Substitutions in a minibinder against a bacterial lipase

The target is a lipase from Gammaproteobacteria.

Target sequence: MLRVAEQLGWQRFALLGHSLGAIISVLLASSLPERVTRLALIDGLLPLTGKAESAAERMGAAMQAQLELANKKKPVYQDQDRAIQARMKGVVAVSREAAELLAQRGLMPVPGGYTWRSDSRLTLPSAIRFTDQQAMAFVHDIRCPTQLVVASDGMLAQRQELLSALPFDVERLAGGHHLHLNDEHGALSVAHCINRFFAAS

Starting binder sequence: GDDSITATIEDGIATIEARDPDGEERPLFSVEIVTGLPDPLIIIYPDDDADDDDFDLFELARELLEQIREALRAASS

Structure prediction before any mutation:
């Protein structure tokens, strides 16, 4: 009974990921080969890696950051503009327009003003980082048909030795890291490539 | 911004679209399901401010897998 119900609720699926979404999709497809039937990747492949010699130091820093977060009160900003200004100057700087969009989804009214509602645990430094060898092992363990799209000015454009060694198809398209969003030509090029991939079965 | 780029399913072919996350509390990703294909297509778009360096990749992958499972169960009900 439980096994049958679990099988009915756990369908197979295809994945399409961009950037960090592509990196996660690689991890899912390689570790869950019975679930992921096809994999399409837009300008993302490998996570940031680290050296084995740094492992203890990285874990210590991550634990301390988590403890400090648990002991801190979240900042309270007197108005939304101050919260937006602070977000623009975060670890990854964003435009005011992007910070305003994030504020629509991420600010919560509290006594005294506003605070960010996001769960900071997902944004803590990783306690463990893959080595180069581990990251490549995930890529080589992908069993499903795979299409990688590389933006000519994107994150992977200069990695020609890596790209030539991959066990799946690589399509190079003109544009930057967000080519699927920035203009109609980039979006159409990506859509054509992805549609061709899925149509080929 | 300009979020008019759309993924569309015609005759079993998916087209890419861009979307912002909604205003609810969520992970930094949106998970979208495209039906009408032999297998459901799951599209994973990170927020523009997502950075590999700031994430525990195992926890992120586990959370996304849980959201995919729940979305597939809801779609099959």
């Amino acid at each position: 009974m439980l096994r049958v119900a679990e099988q009915l609720g756990w369908q197979r699926f295809a994945l399409l990921g961009h950037s960090l979404g592509a990196i996660i999709s690689v991890l899912l497809a390689s570790s869950l080969p019975e679930r992921v039937t096809r994999l399409a990747l837009i300008d993302g492949l490998l996570p940031l890696t680290g050296k084995a010699e740094s492992a203890a130091e990285r874990m210590g820093a991550a634990m301390q950051a988590q403890l400090e977060l648990a002991n801190k009160k979240k900042p309270v900003y007197q108005d939304q503009d101050r919260a937006i200004q602070a977000r623009m100057k975060g670890v990854v700087a964003v435009s005011r327009e992007a910070a305003e969009l994030l504020a629509q989804r991420g600010l919560m009214p509290v006594p005294g003003g506003y605070t960010w509602r996001s769960d900071s645990r997902l944004t803590l430094p990783s306690a463990i980082r893959f080595t180069d060898q581990q990251a490549m092992a995930f890529v080589h363990d992908i069993r499903c048909p795979t299409q990688l799209v590389v933006a000519s000015d994107g994150m992977l454009a200069q990695r020609q030795e890596l790209l030539s060694a991959l066990p799946f198809d690589v399509e190079r398209l003109a544009g930057g890291h967000h080519l699927h969003l920035n203009d109609e030509h980039g979006a159409l090029s990506v859509a054509h490539c992805i549609n061709r991939f899925f149509a080929a079965s | 911004g300009d979020d008019s780029i759309t993924a569309t399913i015609e005759d079993g072919i998916a087209t890419i679209e861009a979307r912002d996350p909604d205003g609810e509390e969520r992970p930094l990703f949106s998970v979208e399901i495209v039906t009408g294909l032999p297998d459901p297509l799951i599209i994973i778009y990170p927020d523009d401010d997502a950075d590999d360096d700031d994430f525990d990749l195992f926890e992120l992958a586990r959370e996304l897998l849980e959201q995919i499972r729940e979305a597939l169960r809801a779609a099959s009900s």

All structures and outcomes here come from computational prediction, with no binding measured.

Problem. Would A18->E and R69->F strengthen the binder's grip?

Solution. No, predicted binding stays roughly level. Binder loop position 18 makes no steady contact either way. On the helix, F69 gains packing against target Q11, F13 and R35, but binder I44 loses a backbone hydrogen bond to target H18. The starting design remains the parent sequence.

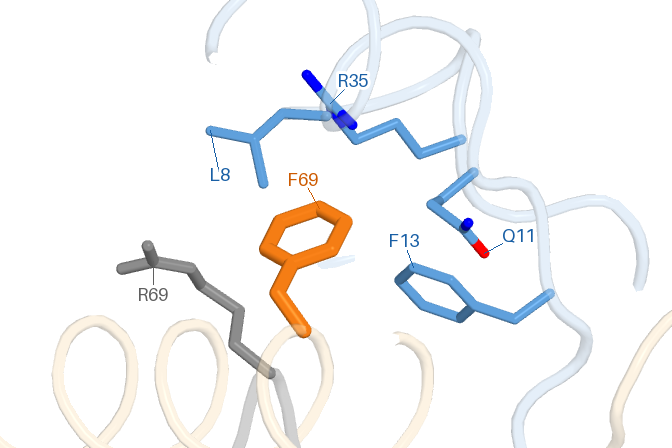
R69->F near target Q11, F13 and R35, with the old side chain gray, the new one orange and target residues blue. Here and below, any dashes link polar atoms that lie close in one sampled model; the text follows the consensus of the predictions, so the two can differ.

Problem. After F29->R and L57->F, does binding go down?

Solution. Yes, predicted binding falls. Binder F29, on the first strand, packs against target L20 and G21, a nonpolar contact that charged arginine gives up. On the helix, F57 keeps target L27 and P47 but trades F130 for L20 and I23. Both substitutions are discarded.

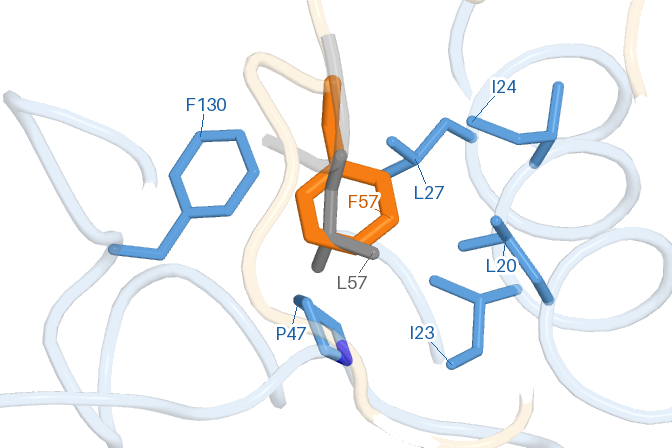
L57->F among target L20, I23, L27, P47 and F130.

Problem. How do E25->K and L65->P affect recognition of the target?

Solution. Predicted recognition suffers. Binder loop position 25 has no steady contact before or after. Proline at 65 nearly loses target L32, and binder L60, I68 and L72 lose their packing on target I24, F13 and Q11 respectively, probably because proline distorts the helix they share. The parent sequence stays.

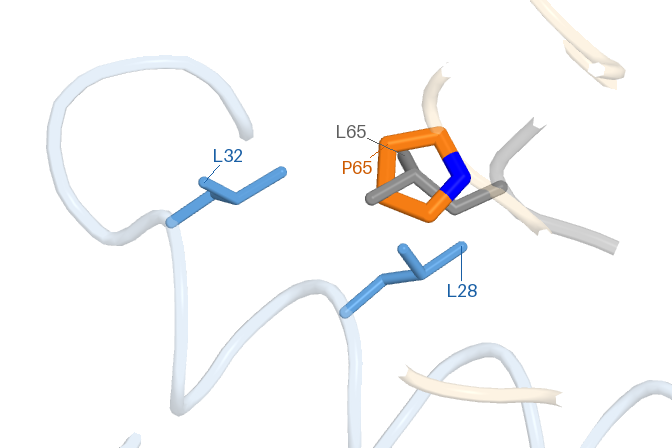
L65->P beside target L28 and L32.

Problem. Say we introduce D22->N and L41->F. Gain, loss or no real change?

Solution. A predicted loss. Binder loop position 22 stays out of steady contact. On the second strand, F41 keeps target A14 and F198 but swaps L15 for L16. The ring may fit less well than leucine, though the contacts give no clear cause. Neither is kept.

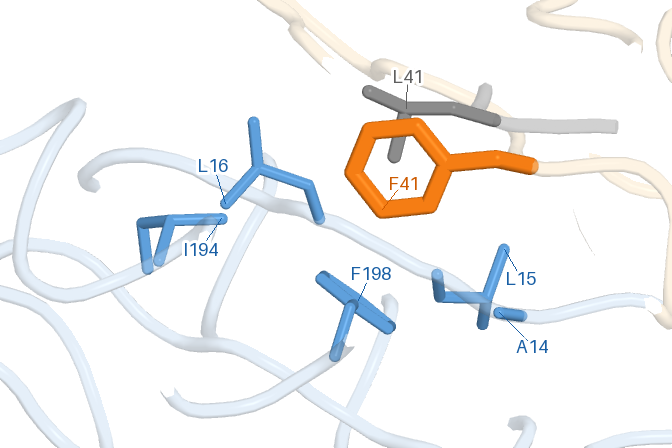
L41->F near target A14, L15, L16 and F198.

Problem. Would I42->V and D52->E tighten the grip?

Solution. Yes, predicted binding strengthens. Binder V42 preserves isoleucine's packing on target F13 and L15 and its strand's backbone hydrogen bonds to A14 and L16. In the binder loop, D52 only grazes target L48, whereas the longer E52 packs against L20, P47 and L48 and hydrogen bonds to the L48 backbone. That reach plausibly helps, although neither substitution is tested alone. This variant becomes the parent sequence.

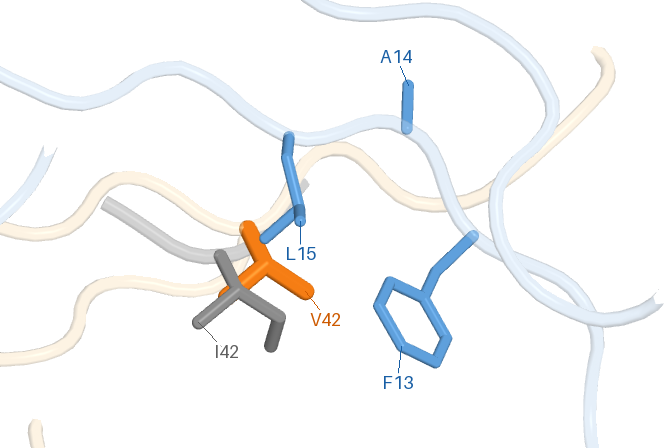
I42->V beside target F13, A14 and L15.

Problem. Does binding drop with V42->T and A50->D?

Solution. Yes, predicted binding drops sharply. Binder T42 keeps the backbone pairing but loses target F13, and its hydroxyl may suit this nonpolar spot poorly. Loop position 50 goes from brushing target L20 to brushing V91 and V92. As the pose shifts, binder E52 also loses target P47 and its hydrogen bond to L48. Both substitutions are dropped.

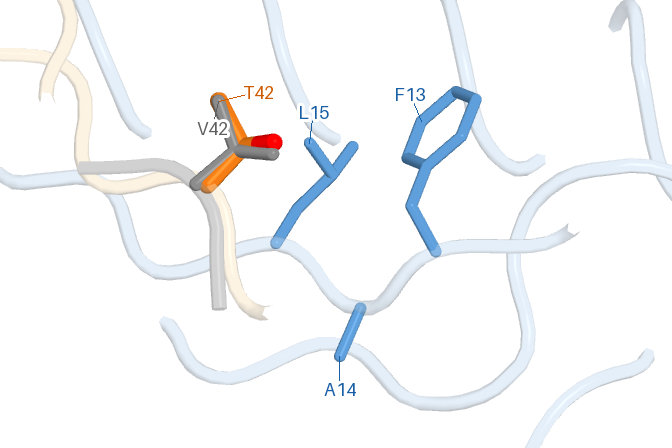
V42->T beside target F13, A14 and L15.

Problem. What do F55->H and L60->Y do to recognition?

Solution. It is predicted to suffer. Binder loop position 55 moves from target T123 to L20, and on the helix Y60 adds L20 to its contact with I24. Binder I44 and P46 lose their hold on target H18, suggesting that the rings push the strand out of place. The parent sequence is unchanged.

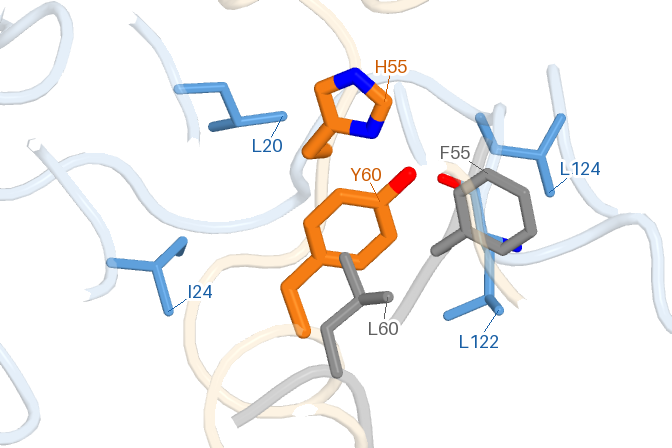
F55->H and L60->Y near target L20, I24, L122 and L124.

Problem. Suppose we make V42->T and E52->N. Gain, loss or neither?

Solution. A loss, as modelled. Binder T42 again gives up target F13. The shorter, neutral N52 abandons target L20, P47 and L48 and merely brushes M155, while binder D53 loses a salt bridge to target R129. Either substitution could be responsible, and neither is retained.

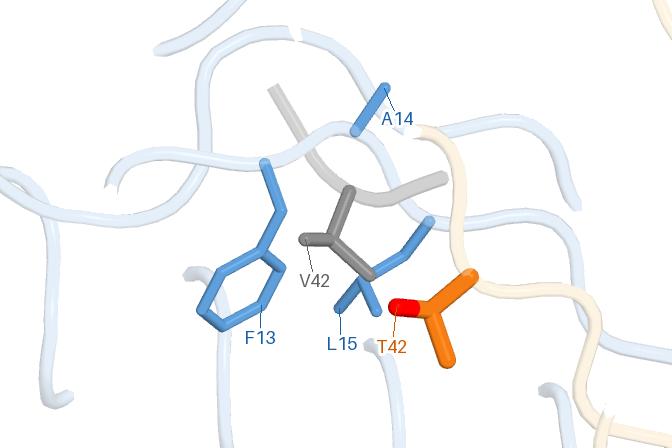
V42->T next to target F13, A14 and L15.

Problem. Would P40->A and D48->L improve the grip?

Solution. No, the predicted grip weakens. Binder A40 keeps proline's backbone hydrogen bond to target A14, and loop position 48 loses only a faint contact with target H178. The contacts explain little, though proline may usefully stiffen the loop entering the strand. The parent sequence stands.

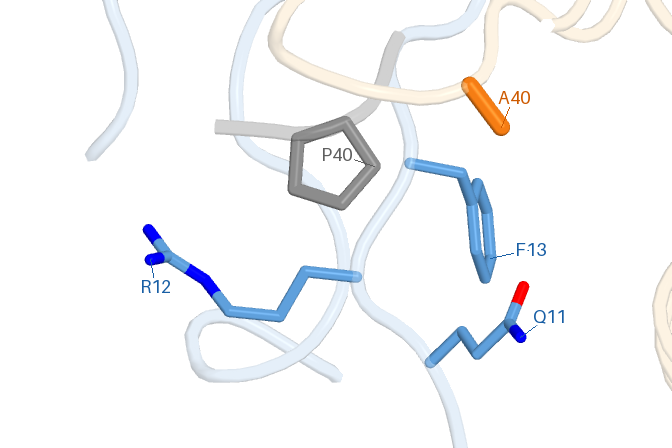
P40->A near target Q11, R12 and F13.

Problem. Does binding decline after Y45->E and L64->I?

Solution. No, predicted binding rises instead. On the binder's second strand, Y45 has no steady contact, whereas E45 packs on target H18 and hydrogen bonds to H18 and H180. A carboxylate is a natural partner for histidines. On the helix, I64 touches target I24 as leucine does. Their separate shares are unknown, and both enter the parent sequence.

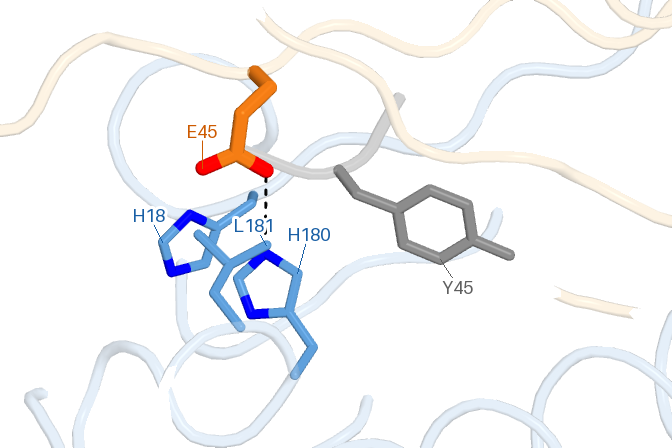
Y45->E near target H18, H180 and L181.

Problem. How does recognition respond to L41->V and L57->H?

Solution. Predicted recognition worsens. The shorter binder V41 keeps target F198 but loses A14 and L15. Binder H57 replaces leucine's light contacts across a largely nonpolar patch with packing on target L20 and P47, and binder I64 loses target I24. Leucine may fit both sites better. Neither substitution is kept.

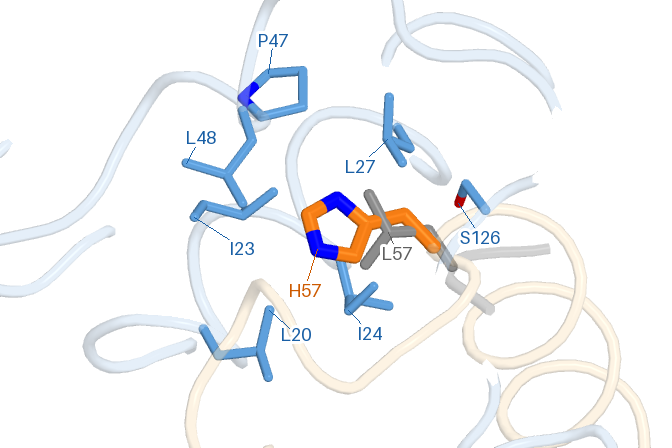
L57->H among target L20, I24, L27 and P47.

Problem. Say the binder receives L60->A and E63->H. Gain, loss or no real change?

Solution. No real change is predicted. On the binder helix, A60 retains only faint contact with target I24 and L122. H63 gives up a salt bridge to target R87 and packing on V92, but picks up L122, perhaps compensating for alanine's small size. The parent sequence stays.

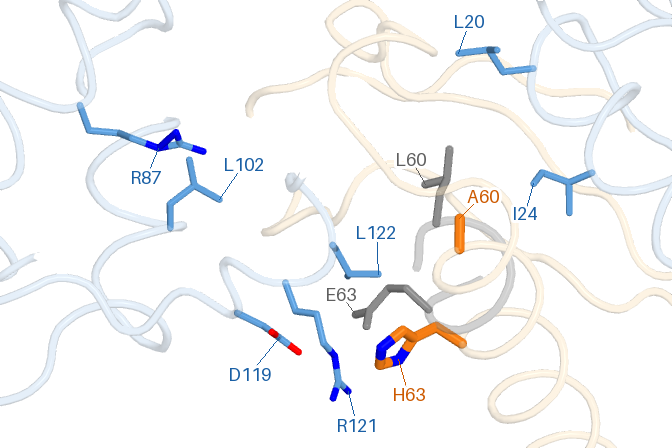
L60->A and E63->H near target I24, R87 and L122.

Problem. Would V42->A and E45->K strengthen the hold?

Solution. No, predicted binding is about the same. Binder A42 keeps its backbone hydrogen bonds but loses packing on target F13 and L15, and K45 loses target H18 and H180. These side-chain contacts thus appear dispensable, and lost packing alone seems not to explain the threonine variants. Neither substitution is adopted.

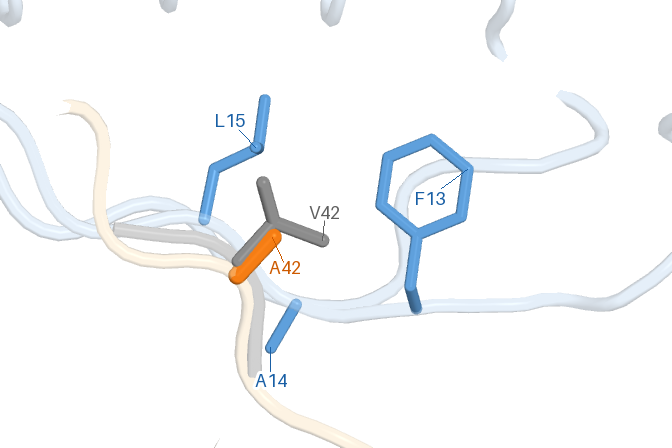
V42->A beside target F13, A14 and L15.

Problem. With E45->Y and R73->A, does binding go down?

Solution. Yes, in the prediction it does. Binder Y45 only grazes target H18 and loses the histidine hydrogen bonds, while helix position 73 has no steady contact either way. Since the lysine variant tolerates losing those bonds, tyrosine's bulk or an indirect effect of A73 may be the cause. Both are discarded.

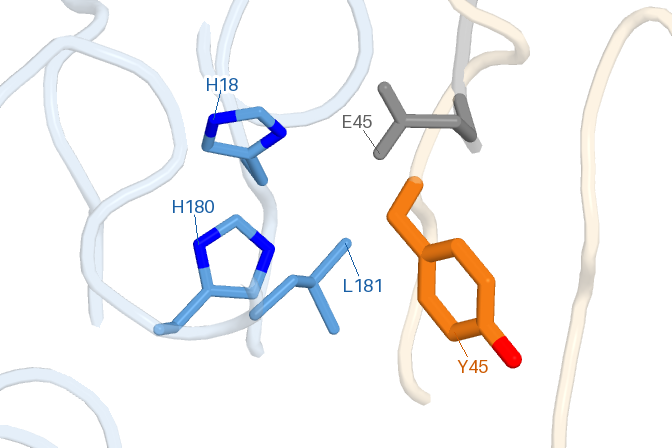
E45->Y near target H18, H180 and L181.

Problem. What is the effect of E25->V and I64->V on recognition?

Solution. Modelled recognition suffers. Binder loop position 25 remains without steady contact, and V64 still packs on target I24. The smaller valine may fill that space less well, but the contacts do not settle it. The parent sequence is retained.

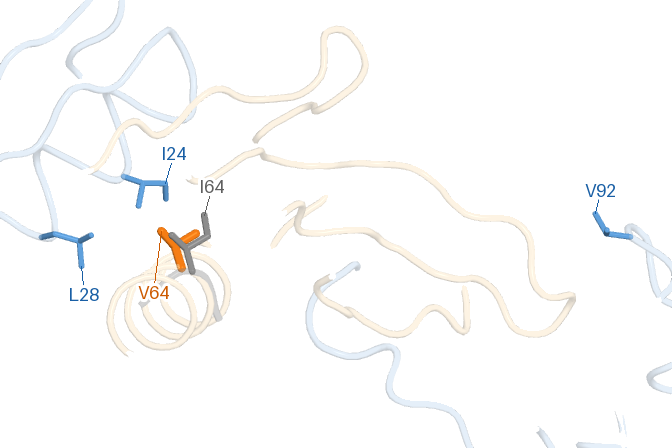
I64->V near target I24, L28 and V92.

Problem. Suppose we try I5->Y and D56->F. Gain, loss or neither?

Solution. A predicted loss. Binder loop position 5 has no steady contact in either form. Binder D56 makes backbone hydrogen bonds to target L122 and L124, and F56 keeps only the one to L124. Aspartate may better support the loop shape this pairing needs. Neither is carried forward.

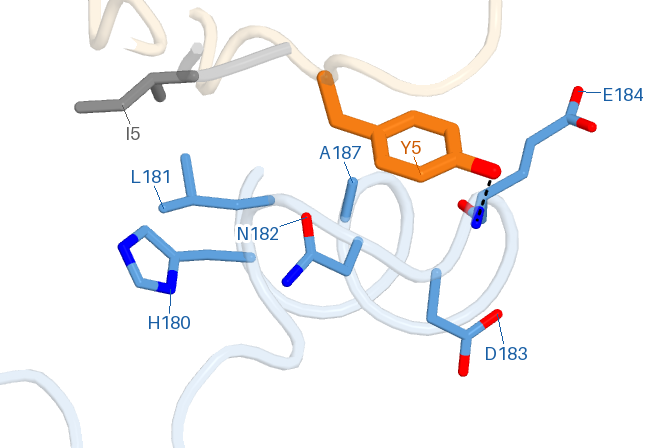
I5->Y near target H180, L181 and A187.

Problem. Would E45->I and L65->Y firm up the grip?

Solution. No, the predicted grip stays about where it is. Binder I45 just brushes target H18, again suggesting that the histidine hydrogen bonds are optional. On the helix, Y65 keeps target L32 and exchanges L28 for F13, so an aromatic ring seems tolerated. The parent sequence stays.

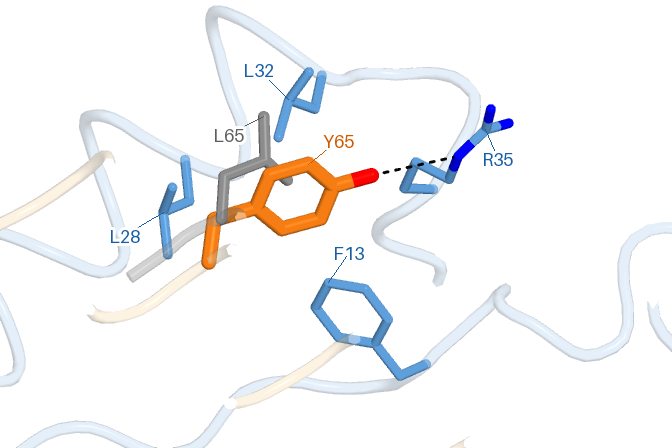
L65->Y among target F13, L28, L32 and R35.

The best design carries I42->V, Y45->E, D52->E and L64->I. It is predicted to bind far better than the starting design, with a confidently modelled interface.

Final binder sequence: GDDSITATIEDGIATIEARDPDGEERPLFSVEIVTGLPDPLVIIEPDDDADEDDFDLFELAREILEQIREALRAASS

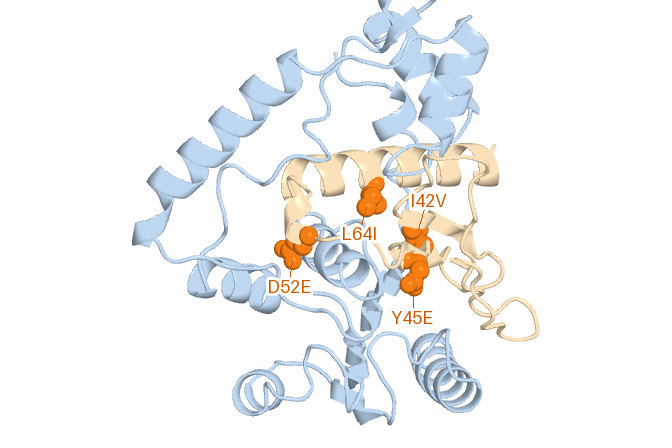
The final complex, with the target pale blue, the binder pale orange and side chains that differ from the start as orange spheres.

The predictions favor a binder whose positions 40 to 44 pair backbone to backbone with target A14, L16 and H18. Along that strand they favor leucine at 41, a small nonpolar residue at 42 and glutamate at 45, although variants with lysine or isoleucine at 45 do about as well. In the following loop they favor E52 reaching target L48 and D56 pairing with target L122 and L124. Nonpolar side chains suit the rest: binder F29 on target L20, leucine at 57, I64 on target I24, leucine or tyrosine at 65 on target L32, and I68 and L72 on target F13.

Because substitutions come in pairs, the cautions are tentative. The predictions argue against threonine at binder position 42, proline within the helix, arginine at 29, shorter side chains at 41, 52 or 64, and rings at 41, 45, 56, 57 or 60.